Substitutions in a minibinder against a clostridial MarR regulator

The target was a MarR family DNA-binding transcriptional regulator from Clostridium.

Target sequence: MRVDYNLFGKYISEIYRFSNSFLTKKYAKFNIGSGQIMFMINIYKNEGISQEKLSEMLNIDKGTTARAIKKLEDQGYVIRLKDRKDRRAYNIMPTYKALQIKKEFFNILNEWNKKITENLTEEEVSITLSALEKISENQKNKGEDLIKWIDKQD

Starting binder: MEDKEELLKLAKKYKSILLEQIENGEIPDEEIFDEYYALVNSIIINIDGISEEEVKEDYKILKKYLKTLPKFKKQ

Structure prediction before any mutation:
């Protein structure tokens, strides 16, 4: 039987929308928007990460990255330190306020991940992650990534 | 004696003290915590690139901070 490739768009769109709905609701008490979550994750896991490195890791343009970091700084969750080696670069550190909420921050992510995989076997989860990783890496590193391919379509 | 190796060792020690305070449920002066946490991490991240004068200055600052560390109490 033929695979309906249109289902990729349907399911990706639905899962993204559901994820944003849940995470926006659960993180509202911290005043952290869904667009800031991936930045906070990487700041928690890589304290001192540069703003430029965050942009590269997340595949998000420098302007959007700067605005997200500025918002987190204004909210008291991060501080920016000028790099002593490159005065144009900033190293991003979590504050006490951010460290205080760190455990609950990740528990919310775990709650979501458990919910969306509750009807999957361990093998289904493994296969799904492997396939999504292949799709994602096609964007980043094989000569002509997906972004470059998209830019050529005009 | 304030060389890069001793500074790094001291910065790592004080970083662990700051984190232990959070683990123990202590409520710090947040501005002081953030300033000091930022300083120790800046030292650790940049250790290979800091000057001899910076080593001396950072060491002096860390030594001074030791006098303030036991200020926090559990609620």

All structures and effects were predicted by computation, and none was measured experimentally.

The first mutant combined K15E, L19M and I50L, and ranked lower than the starting design, which remained the incumbent. Binder Lys15 had formed a salt bridge with target Glu47, while Leu19 grazed target Leu99 and Ile50 rested on target Arg84. The mutant could not be placed reliably, but repulsion between two glutamates may have contributed.

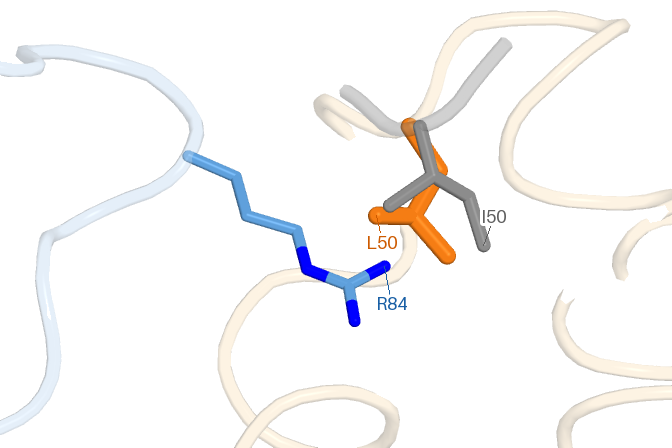
Binder substitution I50L beside target Arg84, with the old side chain gray, the new one orange and the target blue. Here and below, any dashes link polar atoms that lie close in one sampled model; the text goes by what most predictions agree on, which may be fewer bonds.

Next came I27L, P28A, L39R and N41E, a predicted loss. In the incumbent, Pro28 lay against target Tyr96 and Asn41 against target Met93, whereas Ile27 and Leu39 hardly reached the target. No dependable complex emerged to show which substitution mattered.

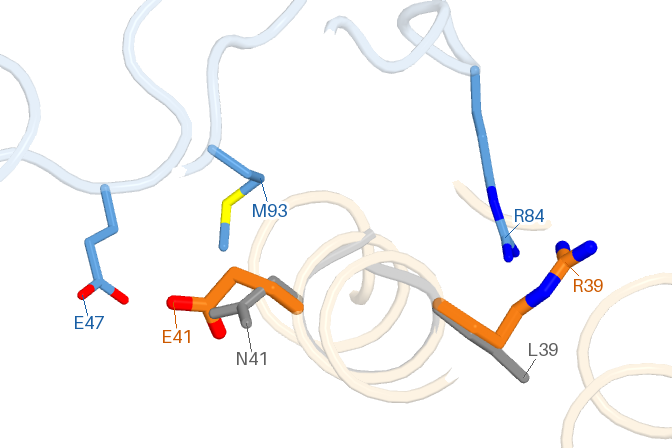
N41E and L39R with target Glu47, Arg84 and Met93.

Together, P28V, F33L, A38F and I45D were predicted to diminish binding greatly. Binder Phe33 had covered target Tyr96 and Leu99, Ala38 had met target Leu81, and Ile45 target Gly48. The new arrangement was uncertain, although losing an aromatic ring, enlarging an alanine and charging a nonpolar contact could each have spoiled the fit.

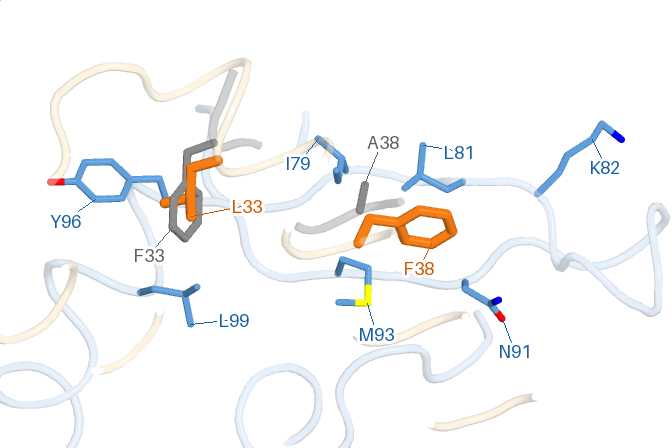
A38F and F33L with target Ile79, Leu81, Met93, Tyr96 and Leu99.

G49S alone was predicted to be tolerated, ranking about level with the incumbent. Binder Gly49 had only brushed target Lys85, and serine settled against it. The added contact brought no evident benefit, and glycine was retained.

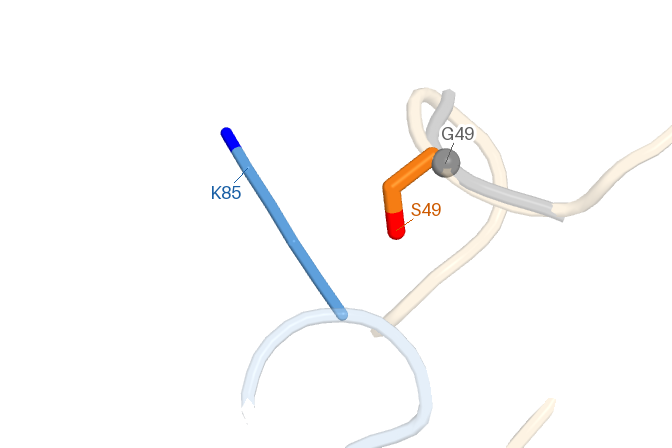
G49S with target Lys85.

A mutant carrying A38Y, S42L and E54A ranked lower. Binder Ser42 had made a hydrogen bond to target Arg84, which a leucine side chain cannot supply, and tyrosine needed more room than Ala38 beside target Leu81. Without a reliable model, both explanations remained inferences.

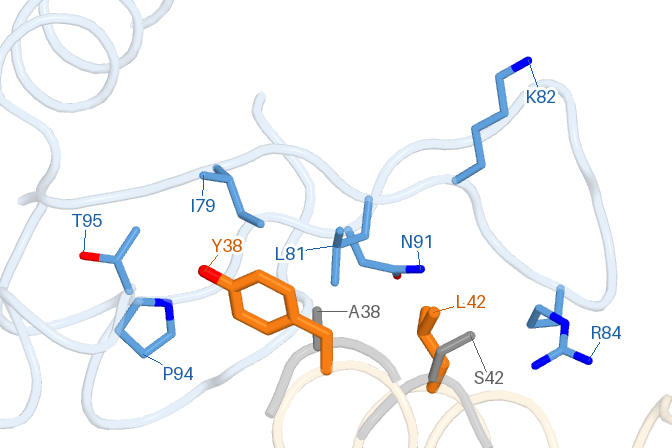
A38Y and S42L with target Ile79, Leu81 and Arg84.

The combination of I22V, S42D and N46H was predicted to boost binding and became the incumbent. Binder Val22 kept the contacts with target Tyr96 and Leu99. Asp42 replaced serine's hydrogen bond to target Arg84 with a salt bridge and also touched target Leu81. His46 hydrogen-bonded to target Asp83, where asparagine had leaned on Arg84. Elsewhere, binder Leu19 gained contact with target Leu99, binder Glu26 made a backbone hydrogen bond to target Tyr96, and binder Tyr37 exchanged target Met93 for Pro94. Better pairing with the target's charged loop plausibly helped, though no substitution was tested alone.

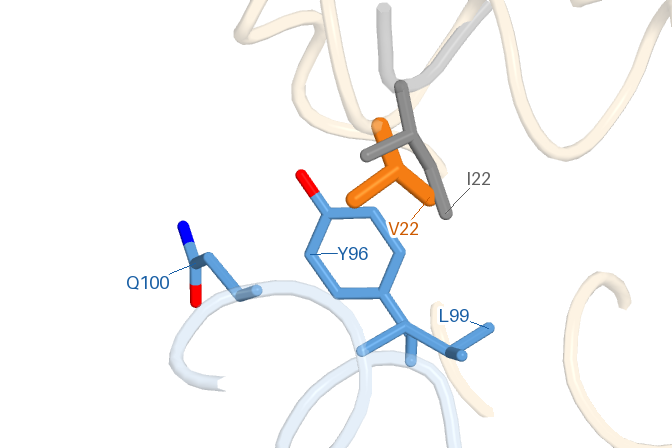
I22V with target Tyr96, Leu99 and Gln100.

Introducing F33R, A38L and D58L gave a large predicted loss. Binder Asp58, on the third helix, had formed another salt bridge with target Arg84, and leucine removed that charge. Arginine, meanwhile, put a charge where Phe33 had met target Tyr96 and Leu99. Either could have been costly, but the mutant's position on the target was unresolved.

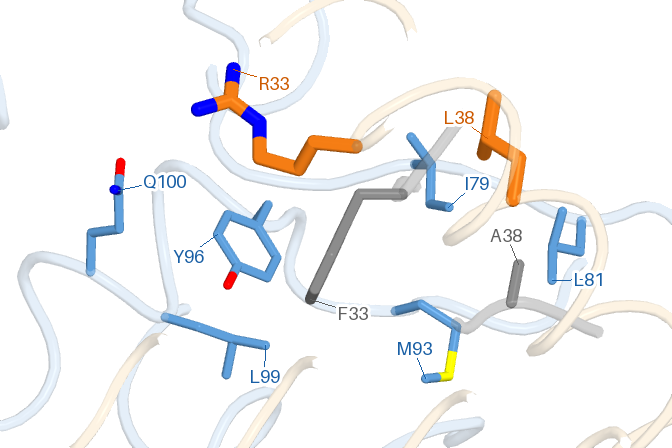
F33R and A38L with target Leu81, Met93, Tyr96 and Leu99.

The single substitution E31K ranked higher and was carried forward. Neither side chain at this second-helix position touched the target steadily. Binder His46 did gain contact with target Arg84 and a hydrogen bond to target Asn91, suggesting an indirect effect that the contacts at position 31 could not explain.

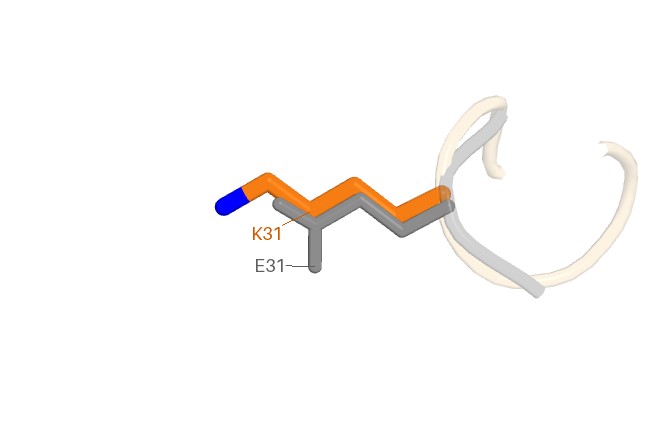
E31K, with no target residue near enough to draw.

E20D, A38L, D42S and H46G were jointly predicted to be very damaging. Binder position 20 still had no steady partner, and Leu38 touched target Ile79, Leu81 and Met93 as alanine had. Ser42, however, offered target Arg84 a hydrogen bond in place of a salt bridge, while Gly46 scarcely reached it and lost the bond to target Asn91. Binder Asn41 also lost a hydrogen bond to target Glu47. A looser hold around target Arg84 was a likely contributor.

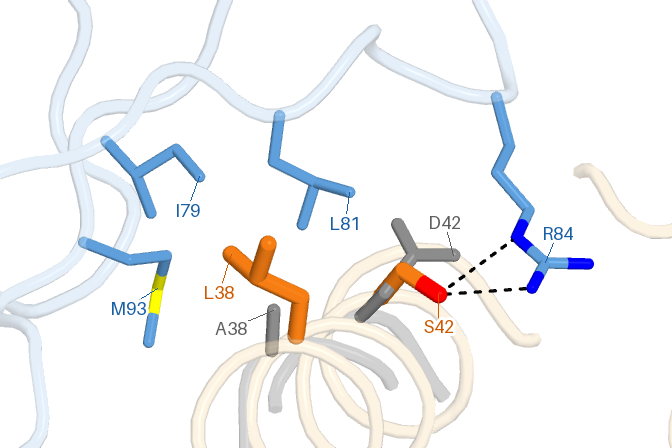
A38L and D42S with target Ile79, Leu81, Arg84 and Met93.

With F33L, A38W and H46K, the design ranked far lower. No trustworthy structure resulted. Tryptophan may have crowded the target's Ile79, Leu81 and Met93, leucine may have covered target Tyr96 less well, and lysine brought a positive charge to where binder His46 had adjoined the positive target Arg84.

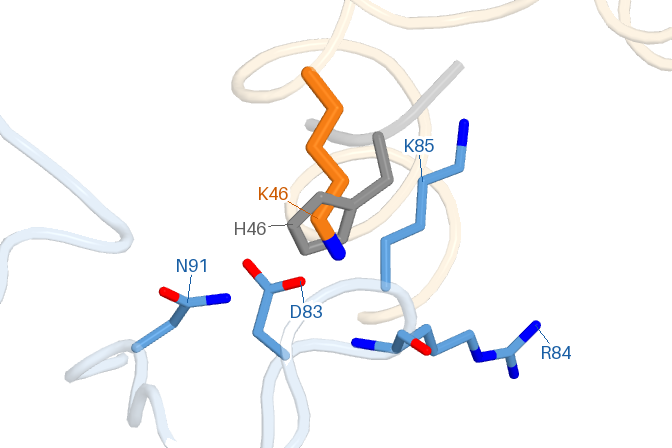
H46K with target Asp83, Arg84, Lys85 and Asn91.

The set I27V, L39Y, I44L and I50L produced a predicted gain and became the incumbent. In the binder's loops, Val27 now sat against target Tyr96 and Leu50 against target Arg84, where both isoleucines had made only glancing contact. Binder Tyr39 just reached that arginine, and Leu44 had no steady partner. Binder Ile45 gained target Asn91, and binder His46 and the Gly49 backbone engaged target Lys85, although His46 lost its bond to Asn91. Closer packing at both ends of the interface may have explained the gain. I50L had also been in the first mutant, so a losing combination did not condemn every member.

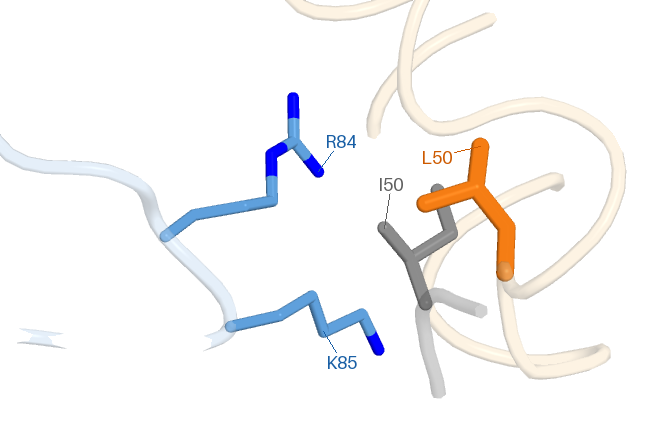
I50L with target Arg84 and Lys85.

E2I left the ranking essentially unchanged and was not kept. Neither glutamate nor isoleucine made lasting target contact from this position near the binder's amino terminus, consistent with a neutral result.

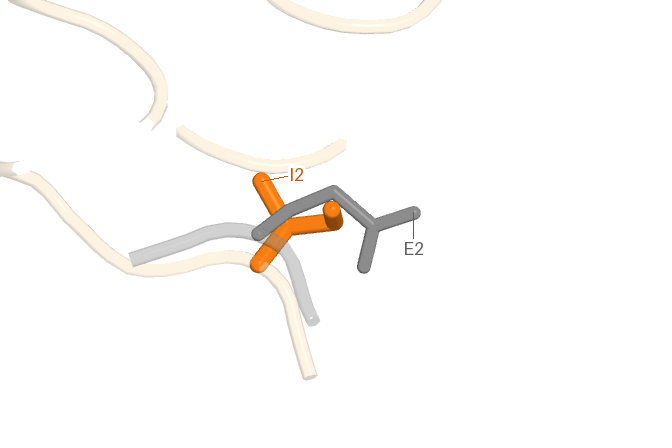
E2I, with no target residue near enough to draw.

For V27I, E30Y, A38L and D42P, the predicted loss was large. Binder Val27 and Glu30 had contacted target Tyr96, and Ala38 target Met93. Proline removed the charge that paired with target Arg84 and, lacking a backbone amide hydrogen, may have disturbed the second helix. The model was too uncertain to confirm this.

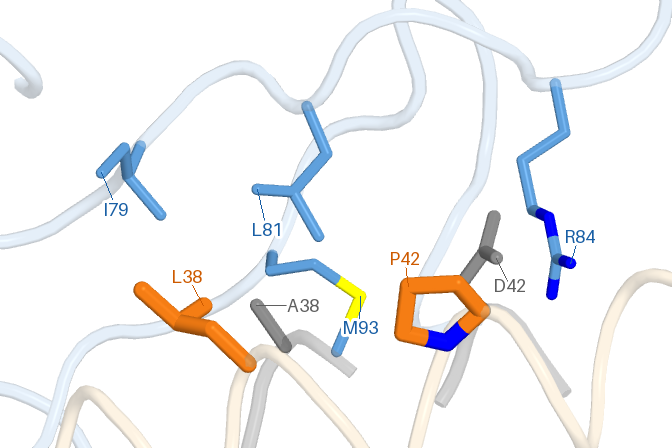
A38L and D42P with target Ile79, Leu81, Arg84 and Met93.

Combining V22T, F33L, Y37D and D42W was predicted to diminish binding sharply. Binder Val22, Phe33 and Tyr37 had all touched target Leu99, with Tyr37 also hydrogen-bonding to target Glu47. Aspartate might have repelled that glutamate, and tryptophan could not preserve the salt bridge to target Arg84. The new contacts could not be assigned.

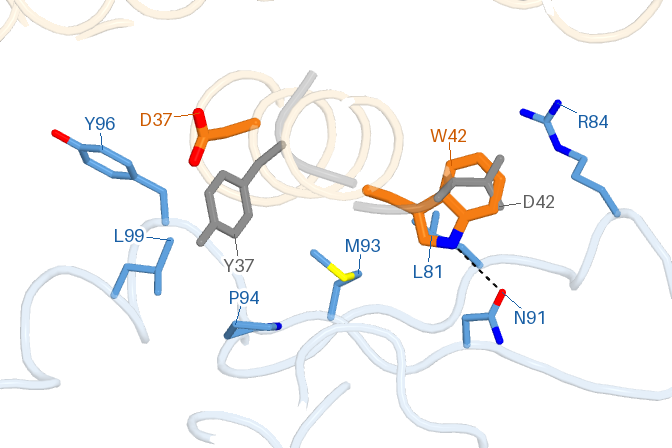
D42W and Y37D with target Leu81, Arg84, Met93 and Leu99.

The mutant bearing L19Y, E30D, F33D and D42N ranked much lower. Its placement was unreliable, but two costs seemed plausible: a carboxylate replaced the binder's Phe33 ring against target Tyr96 and Leu99, and neutral Asn42 gave up the charge facing target Arg84.

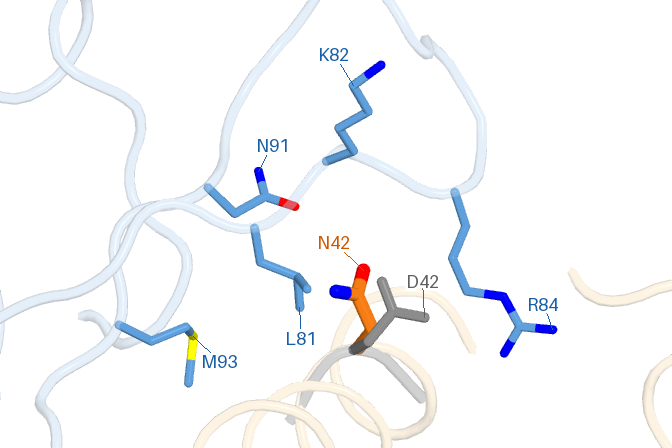
D42N with target Leu81, Arg84 and Asn91.

G25D, D34L and Y37Q were predicted to be strongly damaging as a group. Binder Asp25 gained a hydrogen bond to target Tyr96. Leu34, however, touched target Ile79 and gave up aspartate's contact with target Thr95 and its bond to the Tyr96 backbone. Gln37 reached target Met93 and the Pro94 backbone, leaving tyrosine's partners, Glu47 and Leu99. The new contacts apparently failed to compensate for the old.

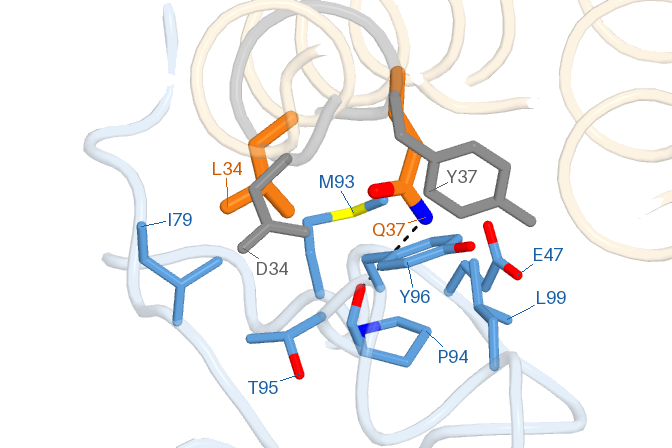
Y37Q and D34L with target Glu47, Ile79, Met93, Pro94 and Tyr96.

The best design overall carried I22V, I27V, E31K, L39Y, S42D, I44L, N46H and I50L. It ranked far higher than the start, with a confidently modelled interface.

Final binder: MEDKEELLKLAKKYKSILLEQVENGEVPDEKIFDEYYAYVNDILIHIDGLSEEEVKEDYKILKKYLKTLPKFKKQ

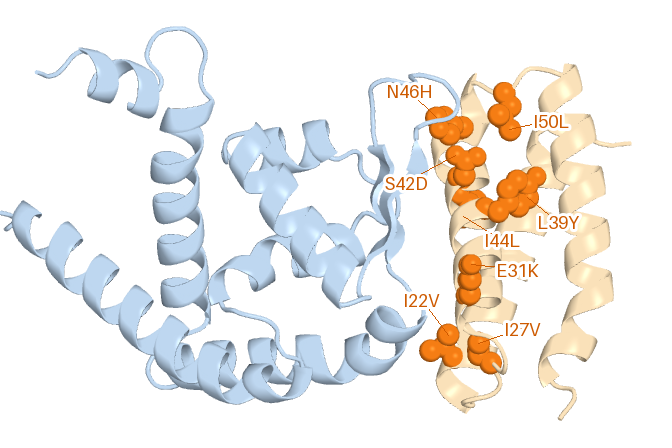
The final complex, with the target pale blue, the binder pale orange and side chains differing from the start as orange spheres.

The predictions favored a binder that laid its second helix along the target and matched several kinds of surface. Target Tyr96 and Leu99 were covered by nonpolar binder side chains at 19, 22 and 27 and the aromatic Phe33, with binder Asp34 bonding to the Tyr96 backbone. Target Glu47 was met by the binder's positive Lys15 and hydrogen-bond donors Tyr37 and Asn41. The target's Arg84 and Lys85 paired with acidic binder residues, Asp42 and Asp58 for the arginine and Glu54 for the lysine, supported by binder His46 and Leu50. Lysine at binder position 31 was the only gain isolated, despite making no steady contact.

The predictions disfavored combinations that enlarged binder Ala38, replaced Phe33, Tyr37 or Asp34, reversed the charge of Lys15, or removed the acids facing target Arg84. Because those substitutions always came with others, their individual costs remained inferences.